The starting design was a 119-residue nanobody directed at an ArsR family transcriptional regulator, and the model could not place it on that target with confidence. Every structure and binding verdict here comes from computation, with no experiment behind it.

Target: MHKDEAARGFAILANPNRVKICKMLYNKGDLSYDELHAIFEDEKALKDDLRTLIEGGFVVVIDKYSLRKGYVDSLMNFIKTPCGCTK

Starting nanobody: QVKLEESGGGLVQAGRSLRLSCAASEHLDSILQMGWFRQAPGKERESVAVIFRKFGSTSYADSVKGRFTISRDNAKKTLYLQMNSLKPEDTAVYYCAAFTFTDGFTRSWGQGTQVTVSS

A model of the two together, with the target as the first chain:
């Protein structure tokens, strides 16, 4: 993963509601739109946040909304991997 | 509402290839996520391959990784599934699906195309 890709991924998570959506999908598994809307009452904001997560590659929509756990792992592993910036 | 039409299905021998096509009624840039799903007789529908609008990211079912490739042609408004090294277990009705924002958060389905892989 290139640093520019990682920076874009972290910027997508730099929002309390998007972090909360990702946490719920990680810990509770796949959720329907109605299940998410039960927690996030502002429907316009929820739709905007889901769009951002889908466009950013965090969320896949099959029958329900699913977190791409492998992508999240890749972002965290970028931080954990020793920096190659010296060459 | 986006309209989807699948084609390219048929009867094929195991080990051979097919390419499925899905023609969309709208420019693909208006579609957040497109994918291929399949349903075998007596089984639940499963995701096969998904492609995201941004960054060209893809996601595949474990059972098809390394054998199937999803791609799109924006000029032709067409989504493709290249299916190589086909197995009898790949026999199913294959559906194209699109998740759009233009109709709210709704998923549009094609009519399906039958793929039958004989041993």
């Amino acid at each position: 993963m290139h640093k520019d890709e990682a920076a874009r991924g972290f910027a997508i998570l730099a929002n309390p509601n998007r972090v909360k959506i990702c946490k719920m999908l990680y810990n509770k598994g796949d959720l329907s739109y109605d299940e998410l809307h039960a927690i996030f009452e502002d429907e316009k904001a929820l739709k905007d946040d889901l769009r951002t997560l889908i466009e950013g590659g965090f969320v896949v929509v099959i029958d329900k909304y699913s977190l791409r756990k492998g992508y999240v792992d890749s972002l965290m592993n970028f931080i954990k991997t020793p920096c190659g910036c010296t060459k | 509402q986006v309209k989807l039409e699948e084609s390219g299905g048929g009867l094929v021998q195991a080990g051979r290839s097919l390419r499925l096509s899905c023609a969309a009624s709208e420019h693909l840039d208006s579609i957040l996520q497109m994918g291929w799903f399949r349903q075998a007789p007596g089984k639940e529908r499963e995701s096969v391959a998904v492609i995201f609008r941004k960054f060209g990211s893809t996601s595949y079912a474990d059972s098809v990784k390394g054998r199937f490739t999803i791609s799109r042609d924006n000029a032709k408004k067409t989504l493709y599934l290249q299916m190589n090294s086909l197995k009898p277990e790949d026999t199913a009705v294959y559906y194209c699906a699109a998740f759009t924002f233009t109709d709210g958060f709704t998923r549009s389905w094609g009519q399906g195309t039958q793929v039958t892989v004989s041993s």

Residues are numbered sequentially along each chain, without an antibody numbering scheme. Each design was made from the baseline, the best sequence up to that point, and compared with it. All swaps were in the nanobody.

## Design 1

Q33Y in CDR1 and F101E in CDR3 reduced predicted binding. They added a ring to one loop and traded a ring for an acid in the other, but neither sequence had a reliable pose to explain the loss.

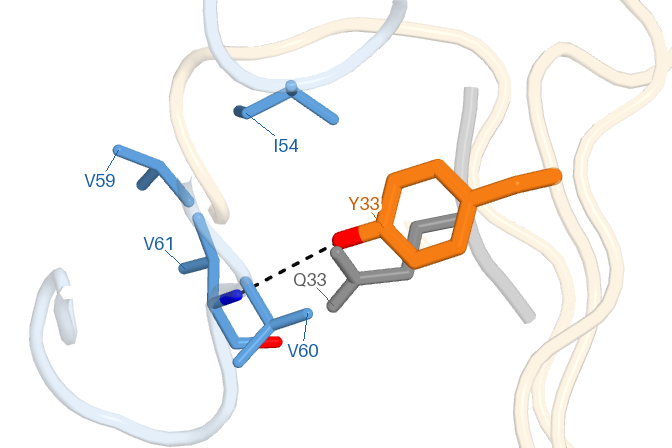
Q33Y near target Ile54, Val60 and Val61, with the old side chain gray, the new one orange and target residues blue. Dashes in these pictures mark polar contacts in a single prediction; the text follows the consensus of the predictions, so the two can differ.

## Design 2

With K54R in CDR2 and R107L in CDR3, the nanobody was predicted to bind worse. The first swap kept a positive charge and the second removed one; placement remained uncertain.

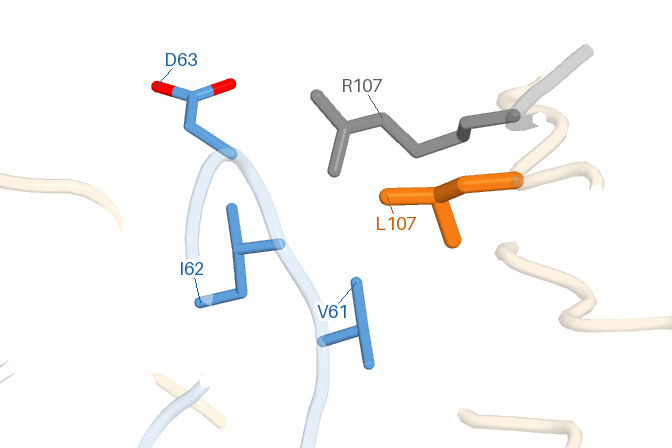
R107L beside target Val61, Ile62 and Asp63.

## Design 3

F52L in CDR2, with F99R and R107Q in CDR3, was inferior by the score. Two aromatic rings were gone, and there were still no dependable contacts to interpret.

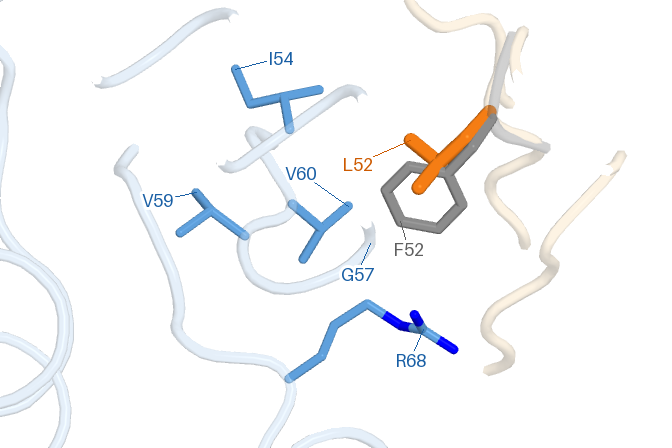
F52L near target Gly57, Val60 and Arg68.

## Design 4

Q33S, F52V and F105M, one in each CDR, weakened predicted binding. Less bulky side chains did not settle the pose, and the starting sequence remained the baseline.

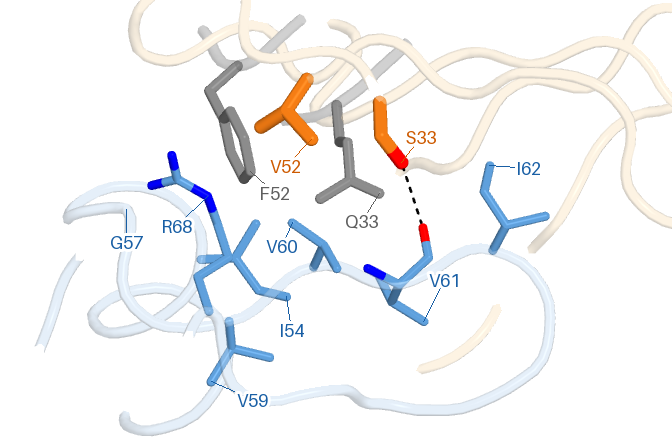
F52V and Q33S with target Ile54, Val60, Val61 and Arg68.

## Design 5

L32D in CDR1 and F52L left predicted binding essentially unchanged, and were not kept. With neither sequence firmly placed, the tie said little about what these positions tolerate.

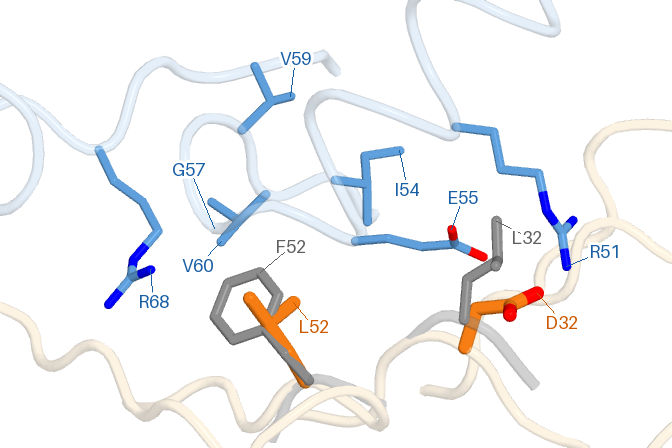
F52L and L32D with target Arg51, Glu55, Val60 and Arg68.

## Design 6

F99L, F105E and R107L, all in CDR3, scored about level with the baseline. The loop became less aromatic and more negative without finding a clear site, so the baseline stood.

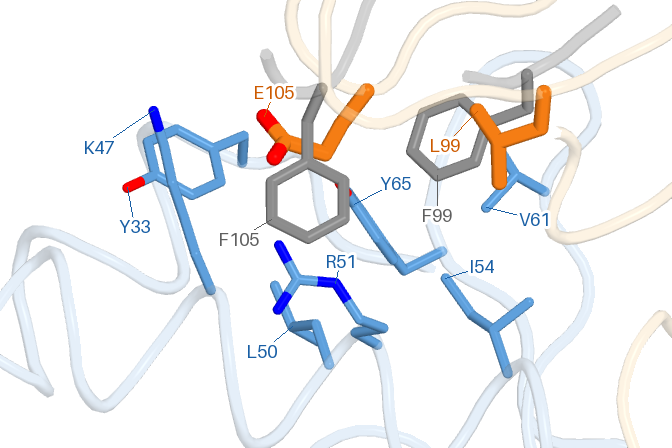
F105E and F99L near target Tyr33, Ile54, Val61 and Tyr65.

## Design 7

D29S in CDR1, with F105P and R107P in CDR3, greatly improved predicted binding and became the baseline. A defined pose emerged. The nanobody's Pro105 rested against target Tyr33 and made a backbone hydrogen bond to target Tyr65, while its Pro107 lay on target Val61 and Ile62. Ser29 had no persistent contact.

Proline restricts the backbone and offers a compact nonpolar surface, so the pair may have shaped CDR3 to fit the hydrophobic patch on and beside the target's strand. No design separated the three swaps.

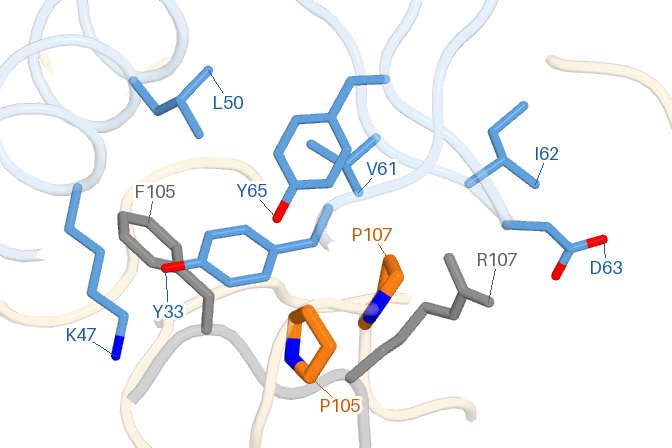
F105P and R107P with target Tyr33, Val61, Ile62 and Tyr65.

## Design 8

The CDR2 pair F52L and F55Y was predicted to bind more weakly. The nanobody's Phe52 had covered target Gly57, Val60 and Arg68, which leucine only grazed. Tyr55 added a hydrogen bond to target Arg8, but the nanobody's Lys54 lost its backbone hydrogen bond to target Glu55. The new bond apparently did not compensate for a looser CDR2.

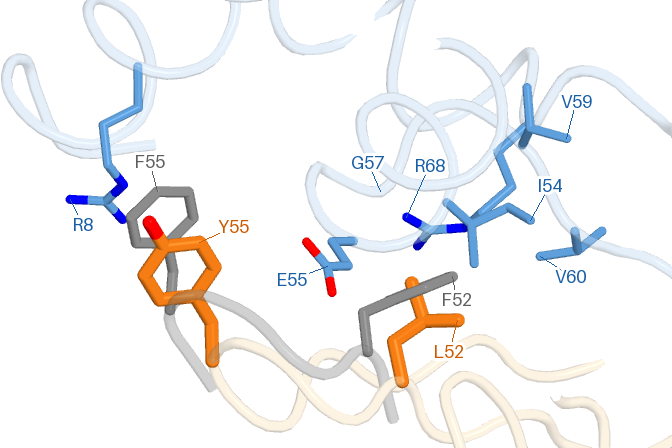
F52L and F55Y with target Arg8, Gly57, Val60 and Arg68.

## Design 9

Predicted binding fell sharply with Q33I and F99D, and the pose became unreliable. The nanobody's Gln33 had packed against target Ile54 and Val60 and hydrogen-bonded to the backbone of Val61, a bond isoleucine's side chain cannot make. Its Phe99 had lain on target Ile54 and Val61, an unfavorable setting for aspartate's charge. Either change could have been responsible.

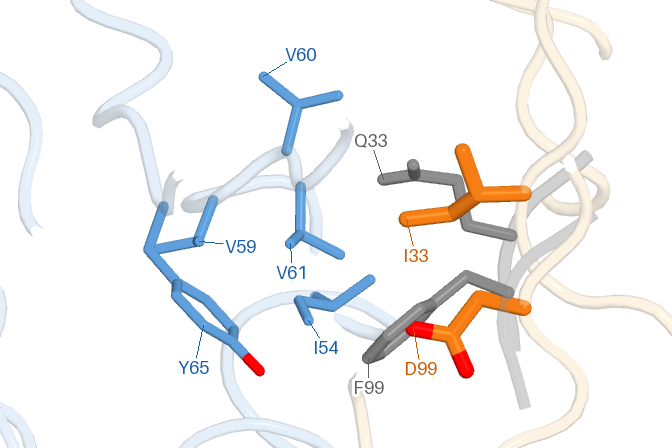
Q33I and F99D with target Ile54, Val60 and Val61.

## Design 10

F52I with P107D was far inferior by the score. No clear pose survived. The pair removed the ring over target Gly57 and put an acid where proline had met target Val61 and Ile62, probably weakening both nonpolar contacts.

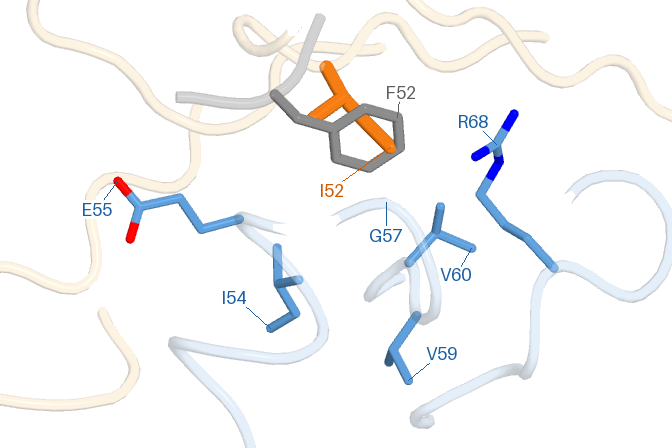
F52I near target Gly57, Val60 and Arg68.

## Design 11

L32Y, R53Y and T58I were together predicted to bind much worse. The nanobody's Leu32 had leaned on target Arg51 and Glu55, its Arg53 had formed a salt bridge with Glu55, and its Thr58 had just brushed target Arg68. The model could no longer place the binder. Losing the charge pair was one plausible cause.

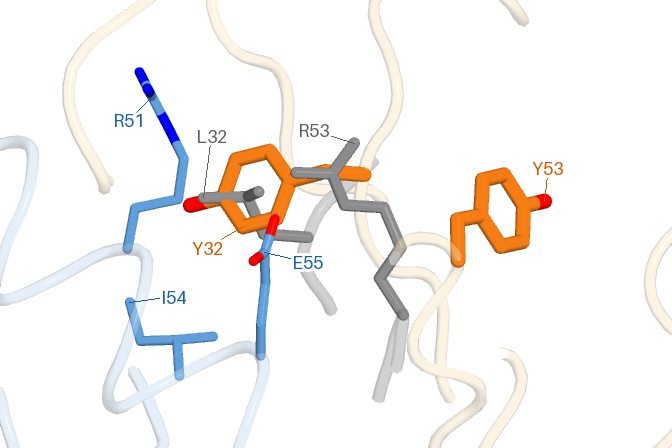
L32Y and R53Y beside target Arg51, Ile54 and Glu55.

## Design 12

F52Y and F99W greatly reduced predicted binding. Both positions stayed aromatic, yet the pose was lost. The larger side chains may have crowded the fit, at target Gly57 for tyrosine or target Ile54 and Val61 for tryptophan.

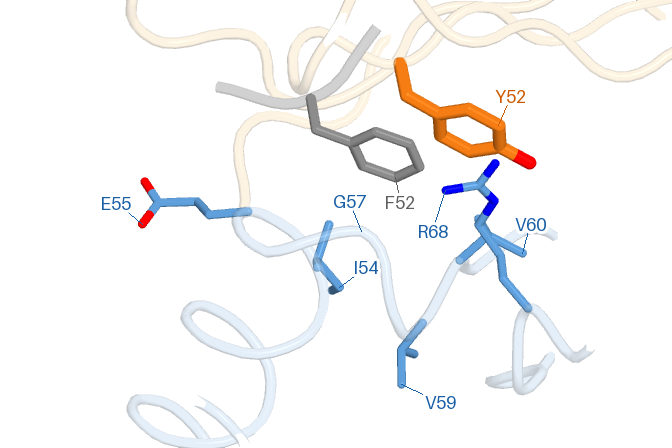
F52Y with target Gly57, Val60 and Arg68.

## Design 13

M34V in CDR1 and K54L were predicted to bind more tightly, and both entered the baseline. Position 34 had no steady target contact before or after. The nanobody's Leu54 gave up lysine's salt bridge to target Glu55, but kept the backbone hydrogen bond and packing there and also reached target Gly56. Elsewhere, framework Arg45 met target Ile62, and the nanobody's Phe101 left target Ile54.

Exposed salt bridges often contribute little, so broader packing may have been worth more, although M34V could also have helped indirectly.

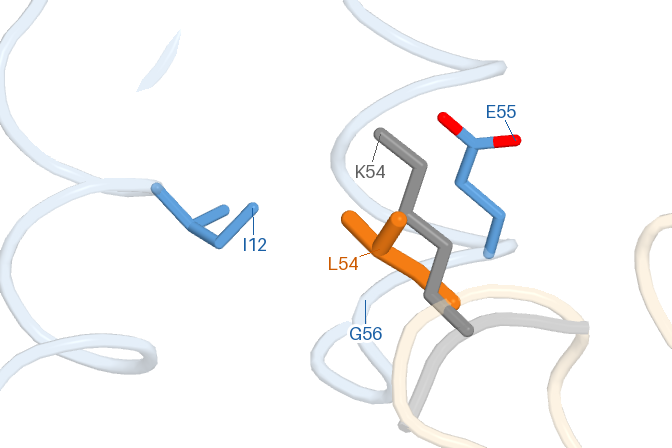
K54L with target Ile12, Glu55 and Gly56.

## Design 14

F52Y and P105I made no real difference to predicted binding and were not carried forward. The nanobody's Tyr52 held target Gly57 and Arg68 but lost Val60, and its Ser59 lost a hydrogen bond to Arg68. Ile105 reproduced proline's contacts with target Tyr33 and Tyr65.

Proline therefore seemed dispensable at 105. Tyrosine's acceptance at 52 also cast suspicion on F99W in design 12, though the baselines differed.

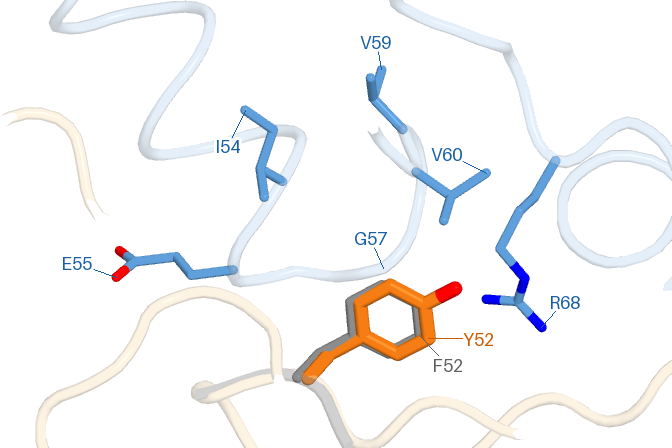
F52Y near target Gly57, Val60 and Arg68.

## Design 15

F55W with F101L was superior by the score and became the baseline. The nanobody's Trp55 lay on target Arg8 and Ile12, as phenylalanine had. Its Leu101 kept target Lys47 and Arg51 but gave up Tyr33, Leu50 and Tyr65, while its Phe99 gained target Tyr65.

The contacts alone did not explain the gain. The broader indole may have covered the target's helix better, or the smaller leucine may have let CDR3 settle.

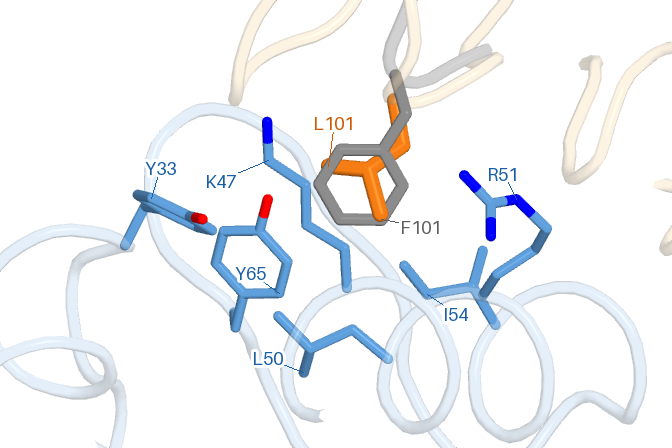
F101L with target Tyr33, Lys47, Leu50, Arg51 and Tyr65.

## Design 16

With F52I and F99Y, predicted binding was much weaker. The nanobody's Ile52 kept target Gly57 but exchanged Val60 and Arg68 for Gly56 and Tyr71. Its Tyr99 kept the old packing and added a hydrogen bond to target Tyr65. Meanwhile its Trp55 left target Ile12 and its Gln33 left target Ile54, suggesting a shift in seating that outweighed the new bond.

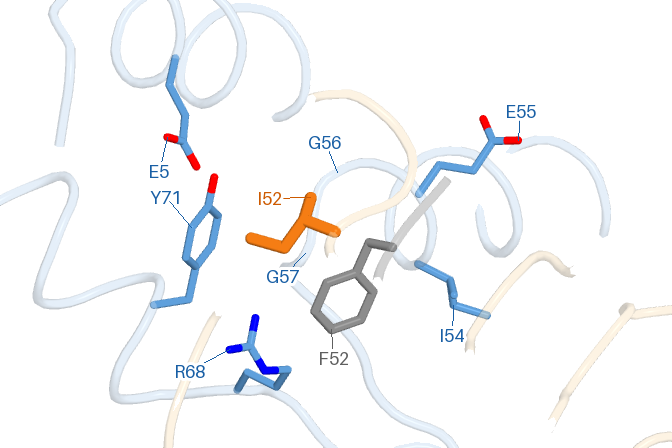
F52I with target Gly56, Gly57, Arg68 and Tyr71.

## Design 17

L32Y, F52L and S59Q were predicted to bind far worse. The nanobody's Tyr32 retained target Arg51 and Glu55, and its Gln59 kept the hydrogen bond to target Arg68 while reaching Gly57. Leu52, however, touched target Glu55 and Gly57 and lost Val60 and Arg68. The missing ring was the most visible suspect, though it was not isolated.

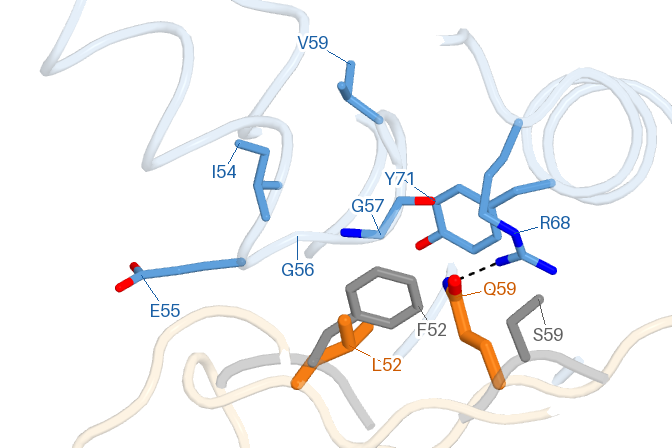
F52L and S59Q with target Glu55, Gly57 and Arg68.

## Design 18

A large drop in predicted binding followed L32F, F52S and S59R. No dependable pose remained. Serine could hardly cover the surface that the nanobody's Phe52 had, and arginine at 59 may have repelled target Arg68, previously a hydrogen-bond partner.

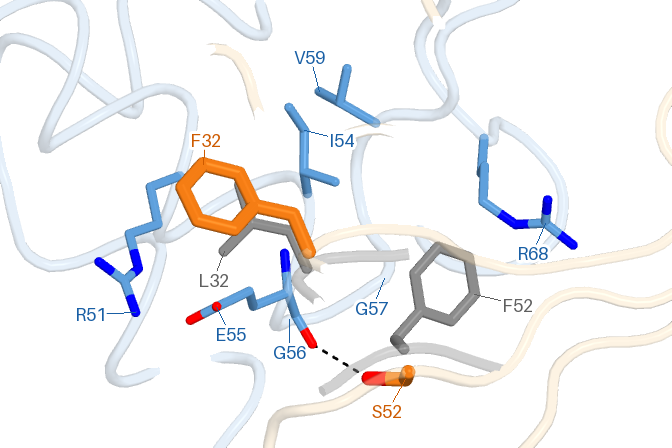
F52S and L32F near target Arg51, Glu55, Gly57 and Arg68.

## Design 19

L54K, W55Q and F99Y were far inferior by the score. The nanobody's Lys54 restored the salt bridge to target Glu55 but lost Gly56. Its Gln55 abandoned target Arg8 and Ile12 for hydrogen bonds to Arg68 and the Glu55 backbone, and its Tyr99 again bonded to target Tyr65. These polar gains apparently could not replace the lost packing.

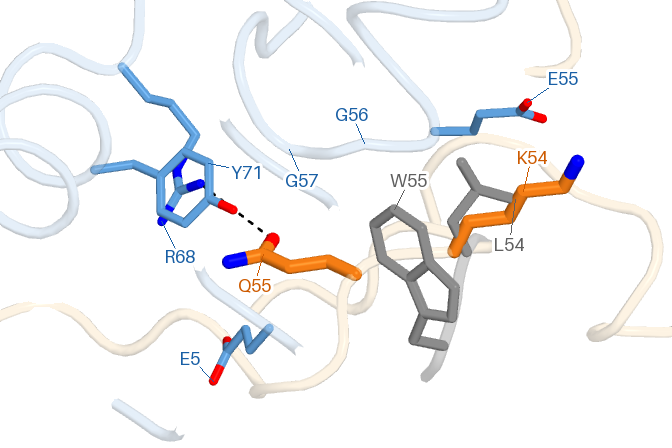
W55Q and L54K with target Glu55, Gly56 and Arg68, the old binder overlaid on the new pose.

## What the predictions favor

Design 15 was the best overall, with a confidently modelled interface and far better predicted binding than the start. It carried D29S, M34V, K54L, F55W, F101L, F105P and R107P.

Final nanobody: QVKLEESGGGLVQAGRSLRLSCAASEHLSSILQVGWFRQAPGKERESVAVIFRLWGSTSYADSVKGRFTISRDNAKKTLYLQMNSLKPEDTAVYYCAAFTLTDGPTPSWGQGTQVTVSS

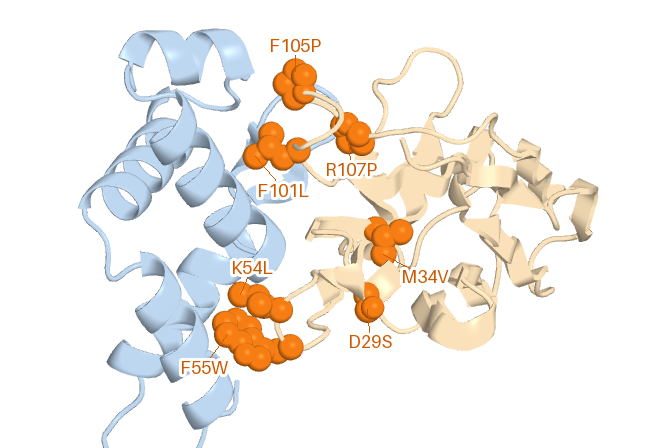
The final complex, with the target pale blue, the nanobody pale orange and side chains that differ from the start as orange spheres.

The predictions favor nonpolar cover for target Ile54, Val60, Val61 and Ile62. The nanobody supplied it through Phe99 and Pro107, with framework Phe37, Arg45 and Trp109 gathered around target Ile62. Its Gln33 combined packing with a hydrogen bond to the target's strand backbone. Proline or isoleucine suited binder position 105, against target Tyr33, and leucine suited 101, against target Lys47 and Arg51.

In CDR2, they favor an aromatic ring at 52 over target Gly57, leucine at 54 beside target Gly56, and tryptophan at 55 on target Arg8 and Ile12. The binder's Arg53 paired with target Glu55, its Leu32 packed alongside, and its small Ser59 bonded to target Arg68.

They argue against non-aromatic residues at binder position 52, acids at 99 or 107, rings larger than phenylalanine at 99, and trading packing for extra polar bonds. Because every design combined swaps, each of these single-position preferences remains an inference.